# Nanobody mutants against a Paraburkholderia phage head closure protein

Target, a phage head closure protein from Paraburkholderia: MRIGDFNQRATLQAPDDGREEGGQPSTQWVDVAKGVPCNVLANTGRAQIAAGADVSIVQASVRVRWRTDVTAGMRLVSGGATFSIKAVLPDFAKRNFVDLVCEVID

Starting nanobody, numbered sequentially along its chain: QVQLQESGGGLVQPGGSLRLSCAASGRISSVDTMGWFRQAPGKGREFVASIFWSFGNTDYTDSVKGRFTISRDNAKNTMYLQMNNLKPEDTATYYCARLRPAEGPPTASDVDHWGQGTQVTVSS

All structures and binding effects here are model predictions, and experiments could show otherwise.

## 1. P105Y

In the starting design, P105 of the binder's CDR3 only grazes target W66. The P105Y mutant ranks higher and becomes the current lead. Y105 lies against target R95, a loop residue, and binder P101 gains contact with target A33. The broad aromatic ring probably offers the arginine a surface that proline cannot.

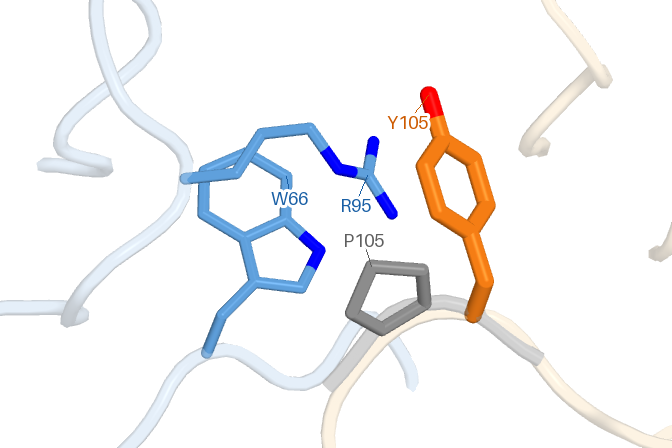
P105Y near target W66 and R95, with the old side chain in gray, the new one in orange and target residues in blue. The close-ups each come from a single predicted structure, whose polar contacts are dashed; the text follows the consensus of the predictions, so the two can differ.

## 2. F52N+S54R

Both swaps are in CDR2, where F52 rests against target V32, D69 and M74, and S54 brushes target D17. The mutant scores far below the current lead and has no reliable modelled placement. Losing a ring from a partly hydrophobic patch is a plausible cause, but the bulky new arginine could also contribute.

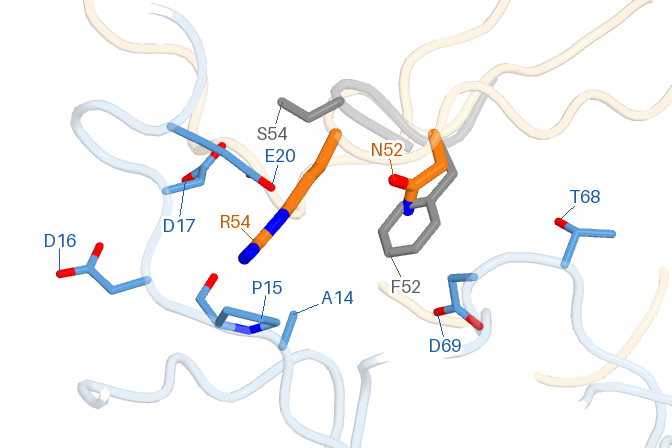
F52N+S54R laid onto the earlier design's pose, near target residues including D17, T68 and D69.

## 3. S30Q+V31A

In CDR1, S30 contacts target D17, while V31 meets the target's strand residues V30 and V32. This pair underperforms badly in silico, leaving the binding position uncertain. Alanine may be too small to cover the two valines, or glutamine too long for its site.

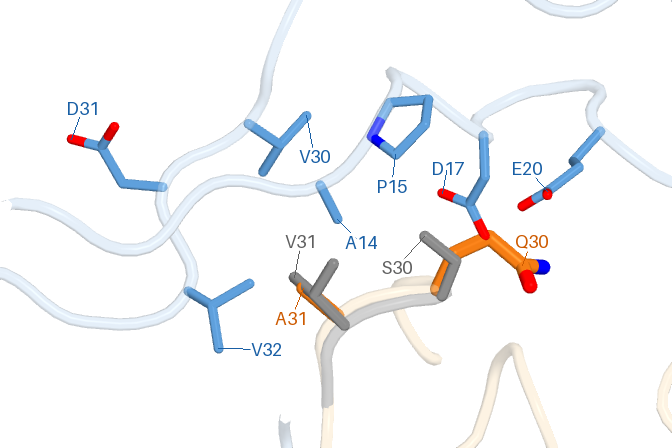
S30Q+V31A laid onto the earlier design's pose, with target D17, V30 and V32 among the residues drawn.

## 4. S29N+F52N

S29 in CDR1 has no consistent target contact, whereas F52 in CDR2 covers target V32, D69 and M74. Together the swaps are predicted to weaken binding greatly, and no dependable pose emerges. F52N is the likelier cause, since mutant 2 shares it, although neither mutant tests it alone.

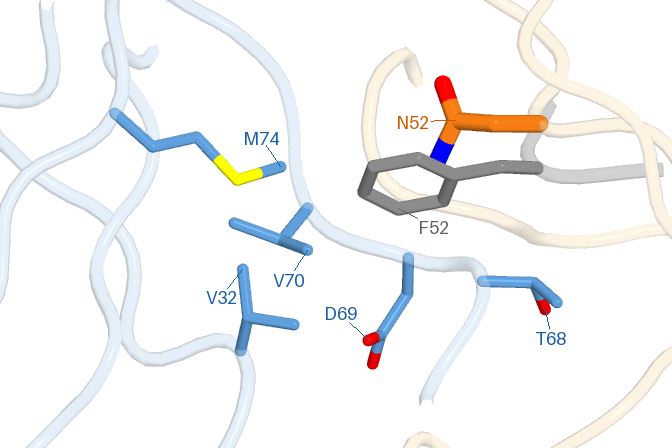
F52N beside target V32, T68, D69, V70 and M74.

## 5. Y105H

This swap puts a smaller, more polar ring in place of the CDR3 tyrosine that lies against target R95. The mutant ranks lower, so Y105 stays. H105 forms a hydrogen bond to R95, but binder D59 loses its salt bridge to that arginine and binder P101 leaves target A33. The new bond apparently does not repay the lost packing and charge pairing.

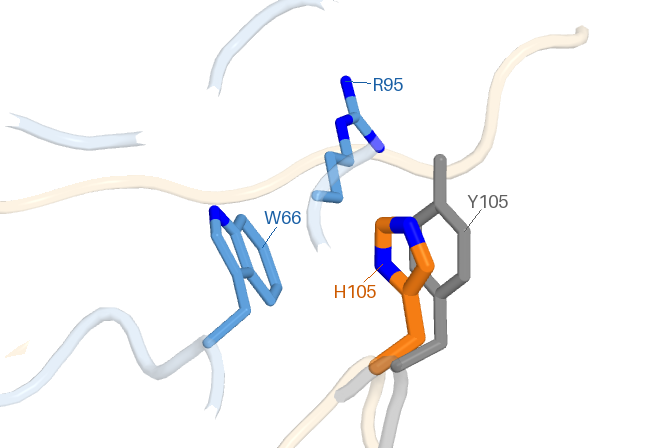
Y105H with target W66 and R95.

## 6. L99I+A102T

Within CDR3, L99 makes no lasting contact with the target and A102 only skims target R67. The mutant outperforms the current lead in silico and replaces it, carrying P105Y+L99I+A102T forward. I99 still lacks a stable contact and T102 remains marginal at R67, so contacts do not explain the gain. Both new side chains are beta-branched and might steady the loop, but neither can be credited separately.

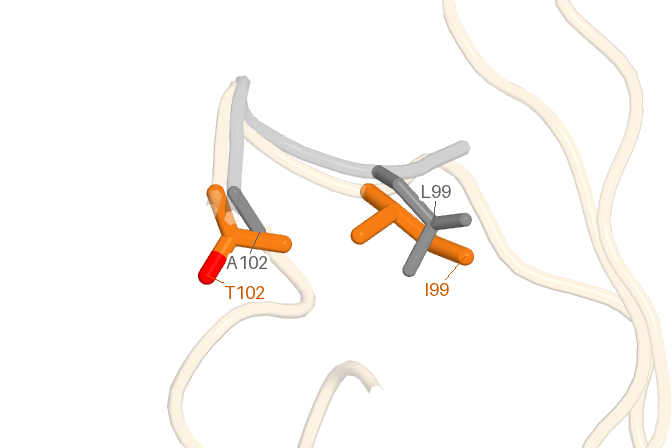
L99I+A102T, with no target residue close enough to be drawn.

## 7. Y105P

Restoring the original proline in CDR3 removes the tyrosine that contacts target R95. This mutant scores below the current lead. P105 again makes only glancing contact with target W66, which suggests that the tyrosine's contact with R95 remains useful alongside I99 and T102.

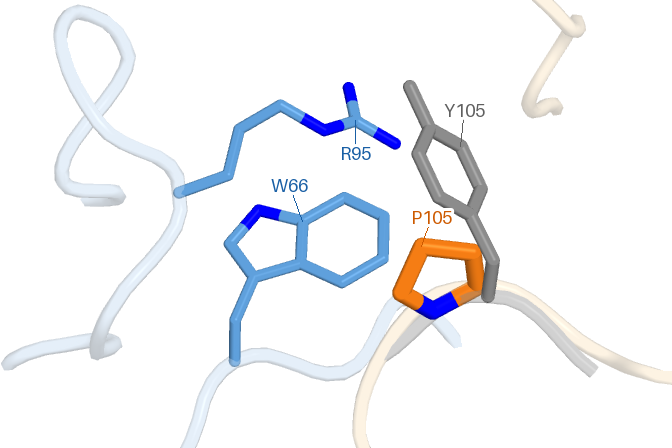
Y105P next to target W66 and R95.

## 8. T58A+P101V

T58 in CDR2 lightly touches target T68, and P101 in CDR3 sits against target A33. The double swap ranks far lower, and the model cannot place it with confidence. Proline may hold CDR3 in a shape that valine does not preserve, though an effect of T58A cannot be excluded.

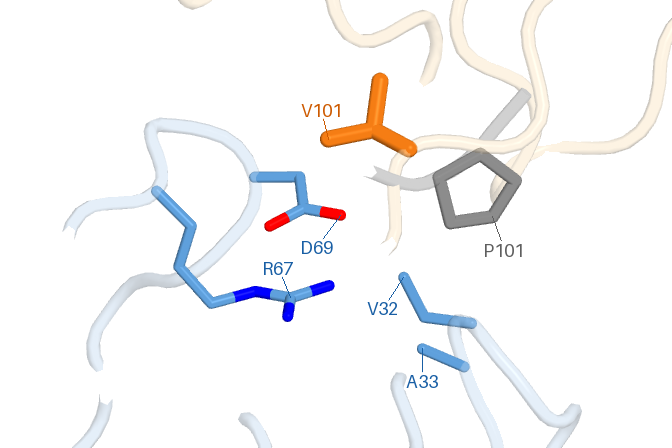
P101V near target V32, A33, R67 and D69.

## 9. V31M

Methionine replaces the CDR1 valine that nestles against target V30 and V32. Binding is predicted to weaken sharply, with no well-defined pose. Because this swap stands alone and keeps the side chain hydrophobic, it suggests that the site depends on valine's compact shape.

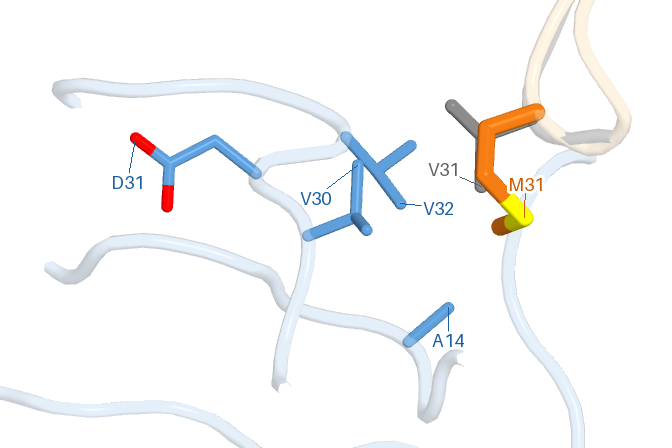
V31M laid onto the earlier design's pose, near target A14, V30, D31 and V32.

## 10. G104Q

G104 in CDR3 forms a backbone-to-backbone hydrogen bond with target W66. The glutamine mutant scores far below the current lead, and its placement is unresolved. Glycine probably allows a close approach or a backbone angle that glutamine hinders.

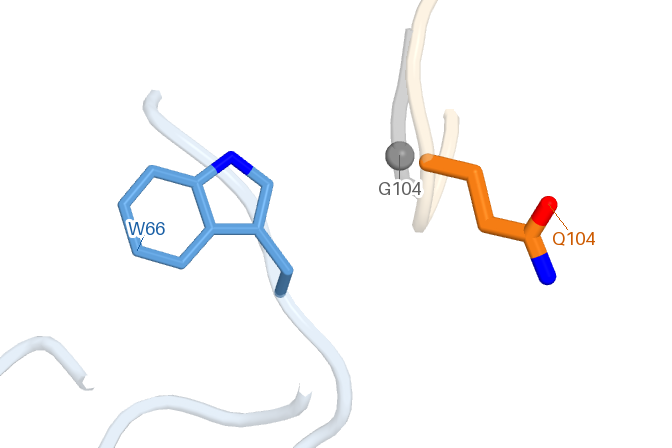
G104Q beside target W66.

## 11. V31I+D59G

V31 in CDR1 contacts target V30 and V32, while D59 in CDR2 rests against target T68 and forms a salt bridge with target R95. The mutant underperforms by a wide margin in silico and lacks a trustworthy pose. Glycine cannot supply the salt bridge, and isoleucine's extra carbon may crowd the valines. Either could account for the drop.

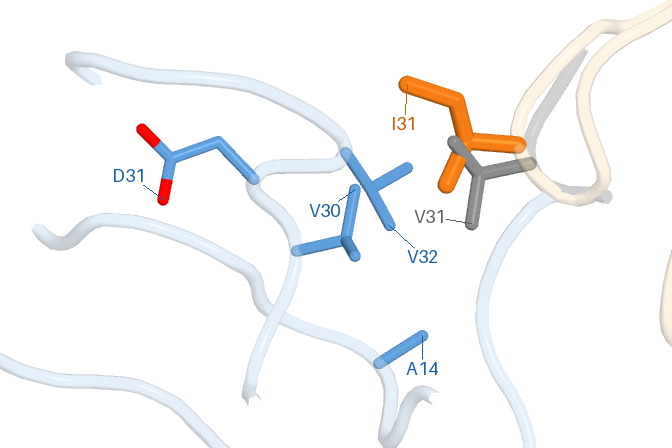
V31I laid onto the earlier design's pose, near target A14, V30, D31 and V32.

## 12. R27H+Y105Q

R27 in CDR1 has no regular partner on the target, and Y105 in CDR3 lies against target R95. The mutant ranks below the current lead. H27 gains no stable contact, Q105 only grazes target W66 and R95, and binder P101 loses target A33. Removing the tyrosine ring is the likelier cause, in line with mutants 5 and 7, although R27H is not tested separately.

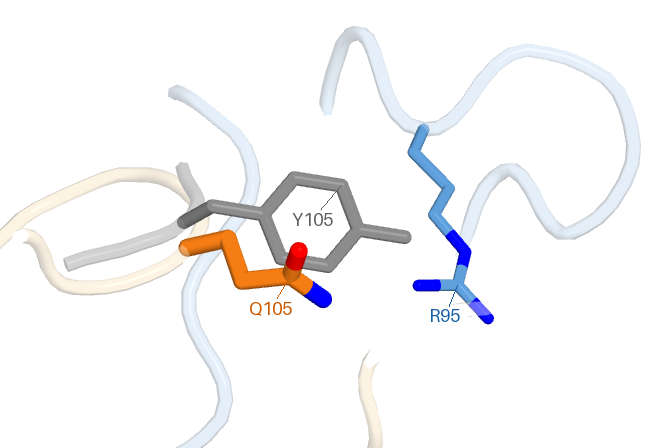
Y105Q with target R95.

## 13. E103Y

E103 in CDR3 lies along target R65 and forms salt bridges with both R65 and R67 of the target. The tyrosine swap is predicted to weaken binding severely, and the model settles on no convincing arrangement. A neutral ring probably cannot replace a negative charge shared between two arginines.

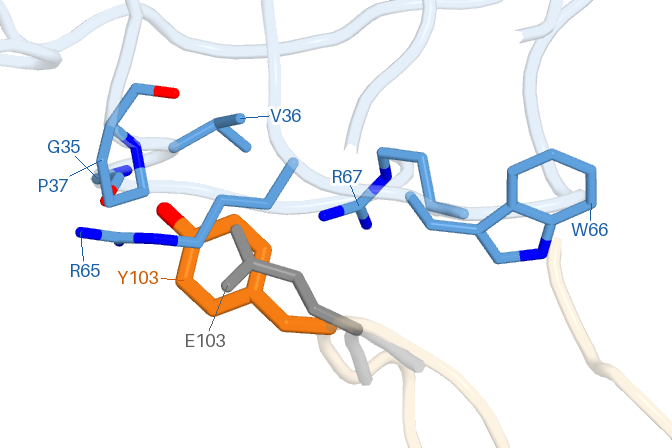
E103Y laid onto the earlier design's pose, near target residues including R65, W66 and R67.

## 14. E103W

Tryptophan now replaces the same glutamate, the salt-bridge partner of target R65 and R67. The mutant scores far below the current lead, again without a reliable pose. Aromatic rings can stack with arginine, but this site appears to prefer an acid. Both swaps at 103 also add bulk, so crowding may contribute.

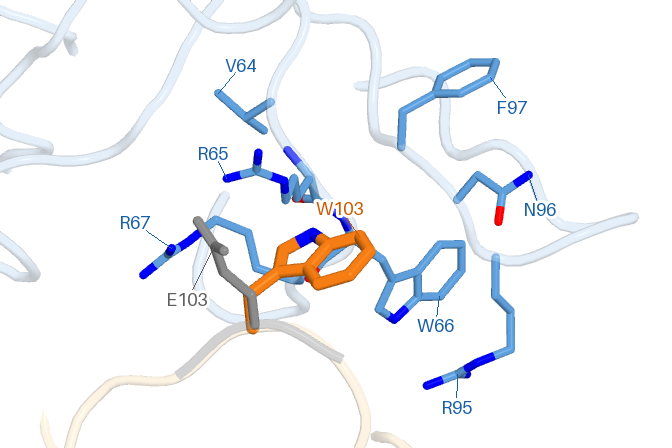
E103W laid onto the earlier design's pose, with target R65, W66, R67 and R95 among the residues drawn.

## 15. F52Y+Y105I

F52 in CDR2 contacts target V32, D69 and M74, and Y105 in CDR3 contacts target R95. This combination ranks far lower, and its position on the target is uncertain. The added hydroxyl at 52 may fit poorly in a partly hydrophobic site, while isoleucine removes the ring at 105. The two effects cannot be separated.

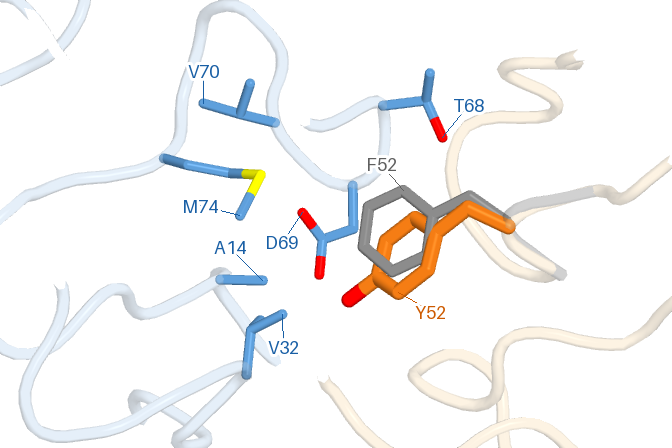
F52Y laid onto the earlier design's pose, near target residues including V32, D69 and M74.

## 16. N57Q

N57 in CDR2 hydrogen-bonds to the backbone of target loop residues T68 and V70. Lengthening it to glutamine makes the mutant underperform markedly in silico. Q57 instead touches and hydrogen-bonds to target T71. One extra methylene probably carries the amide past the backbone groups that asparagine reaches.

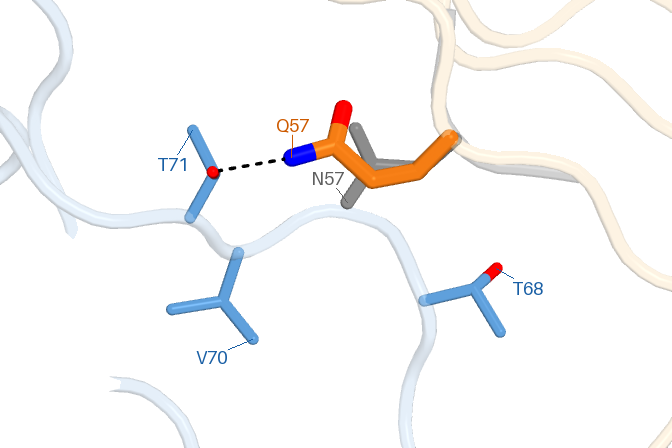
N57Q with target T68, V70 and T71.

## 17. F55M

F55 in CDR2 sits against target A14 and T71. The methionine mutant scores far below the current lead. M55 keeps T71 but trades A14 for target P15, and binder P101 loses target A33. A flexible chain seems a poor substitute for the flat ring, and the lost CDR3 contact hints at a wider shift.

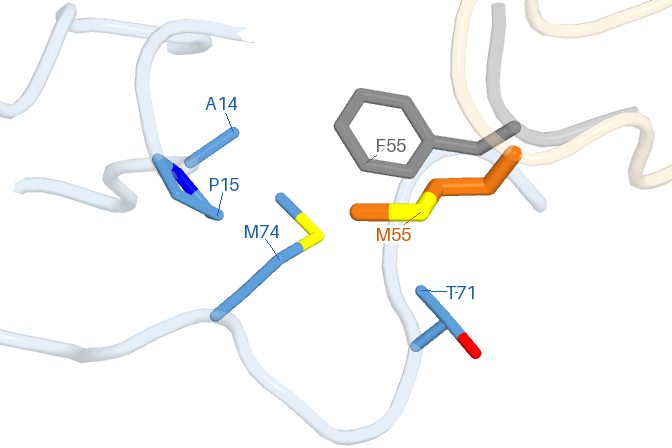
F55M near target A14, P15, T71 and M74.

## Best design

The best design is mutant 6, which carries P105Y+L99I+A102T. It ranks far higher than the starting nanobody, and its predicted interface is moderately confident.

Final sequence: QVQLQESGGGLVQPGGSLRLSCAASGRISSVDTMGWFRQAPGKGREFVASIFWSFGNTDYTDSVKGRFTISRDNAKNTMYLQMNNLKPEDTATYYCARIRPTEGYPTASDVDHWGQGTQVTVSS

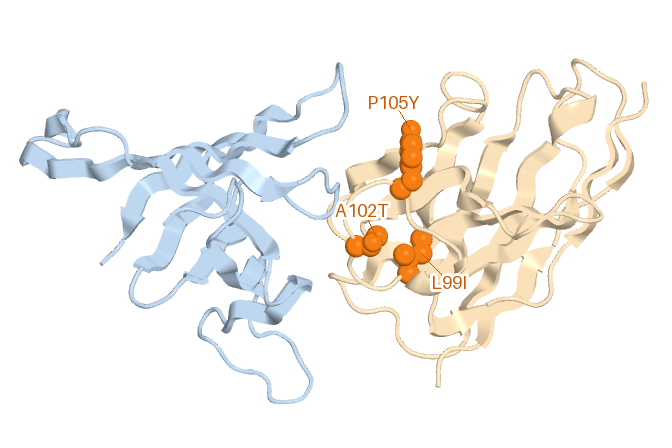
The final complex, with the target in pale blue, the binder in pale orange and the side chains that differ from the start as orange spheres.

## What the predictions favor

On the target's strands, the predictions favor closely fitting hydrophobic side chains. These are a compact valine at binder position 31 for target V30 and V32, and phenylalanine at 55 for target A14 and the neighboring loop residue T71. Binder F52, against target V32, D69 and M74, and binder P101, against target A33, also appear worth keeping, though both are changed only in double mutants.

Along the target loop from W66 to T71, they favor small residues that reach the backbone: asparagine at binder position 57 for target T68 and V70, and glycine at 104 for target W66.

The target's arginines appear to want acids and one well-placed ring. Binder E103 pairs with target R65 and R67. Target R95 pairs with binder D59, which is never changed alone, and lies against Y105, the best residue tried at that position. Binder framework residue K65 places a like charge near R95, with untested effect. I99 and T102 help as a pair, for reasons the contacts do not reveal.

The swaps to avoid are those that lengthen binder residues 31, 57 or 104, replace the acid at 103 with an aromatic, or remove the rings of F55 or Y105. A new hydrogen bond is not enough to justify a swap when it displaces existing contacts, as both Y105H and N57Q gain one and are still predicted to weaken binding.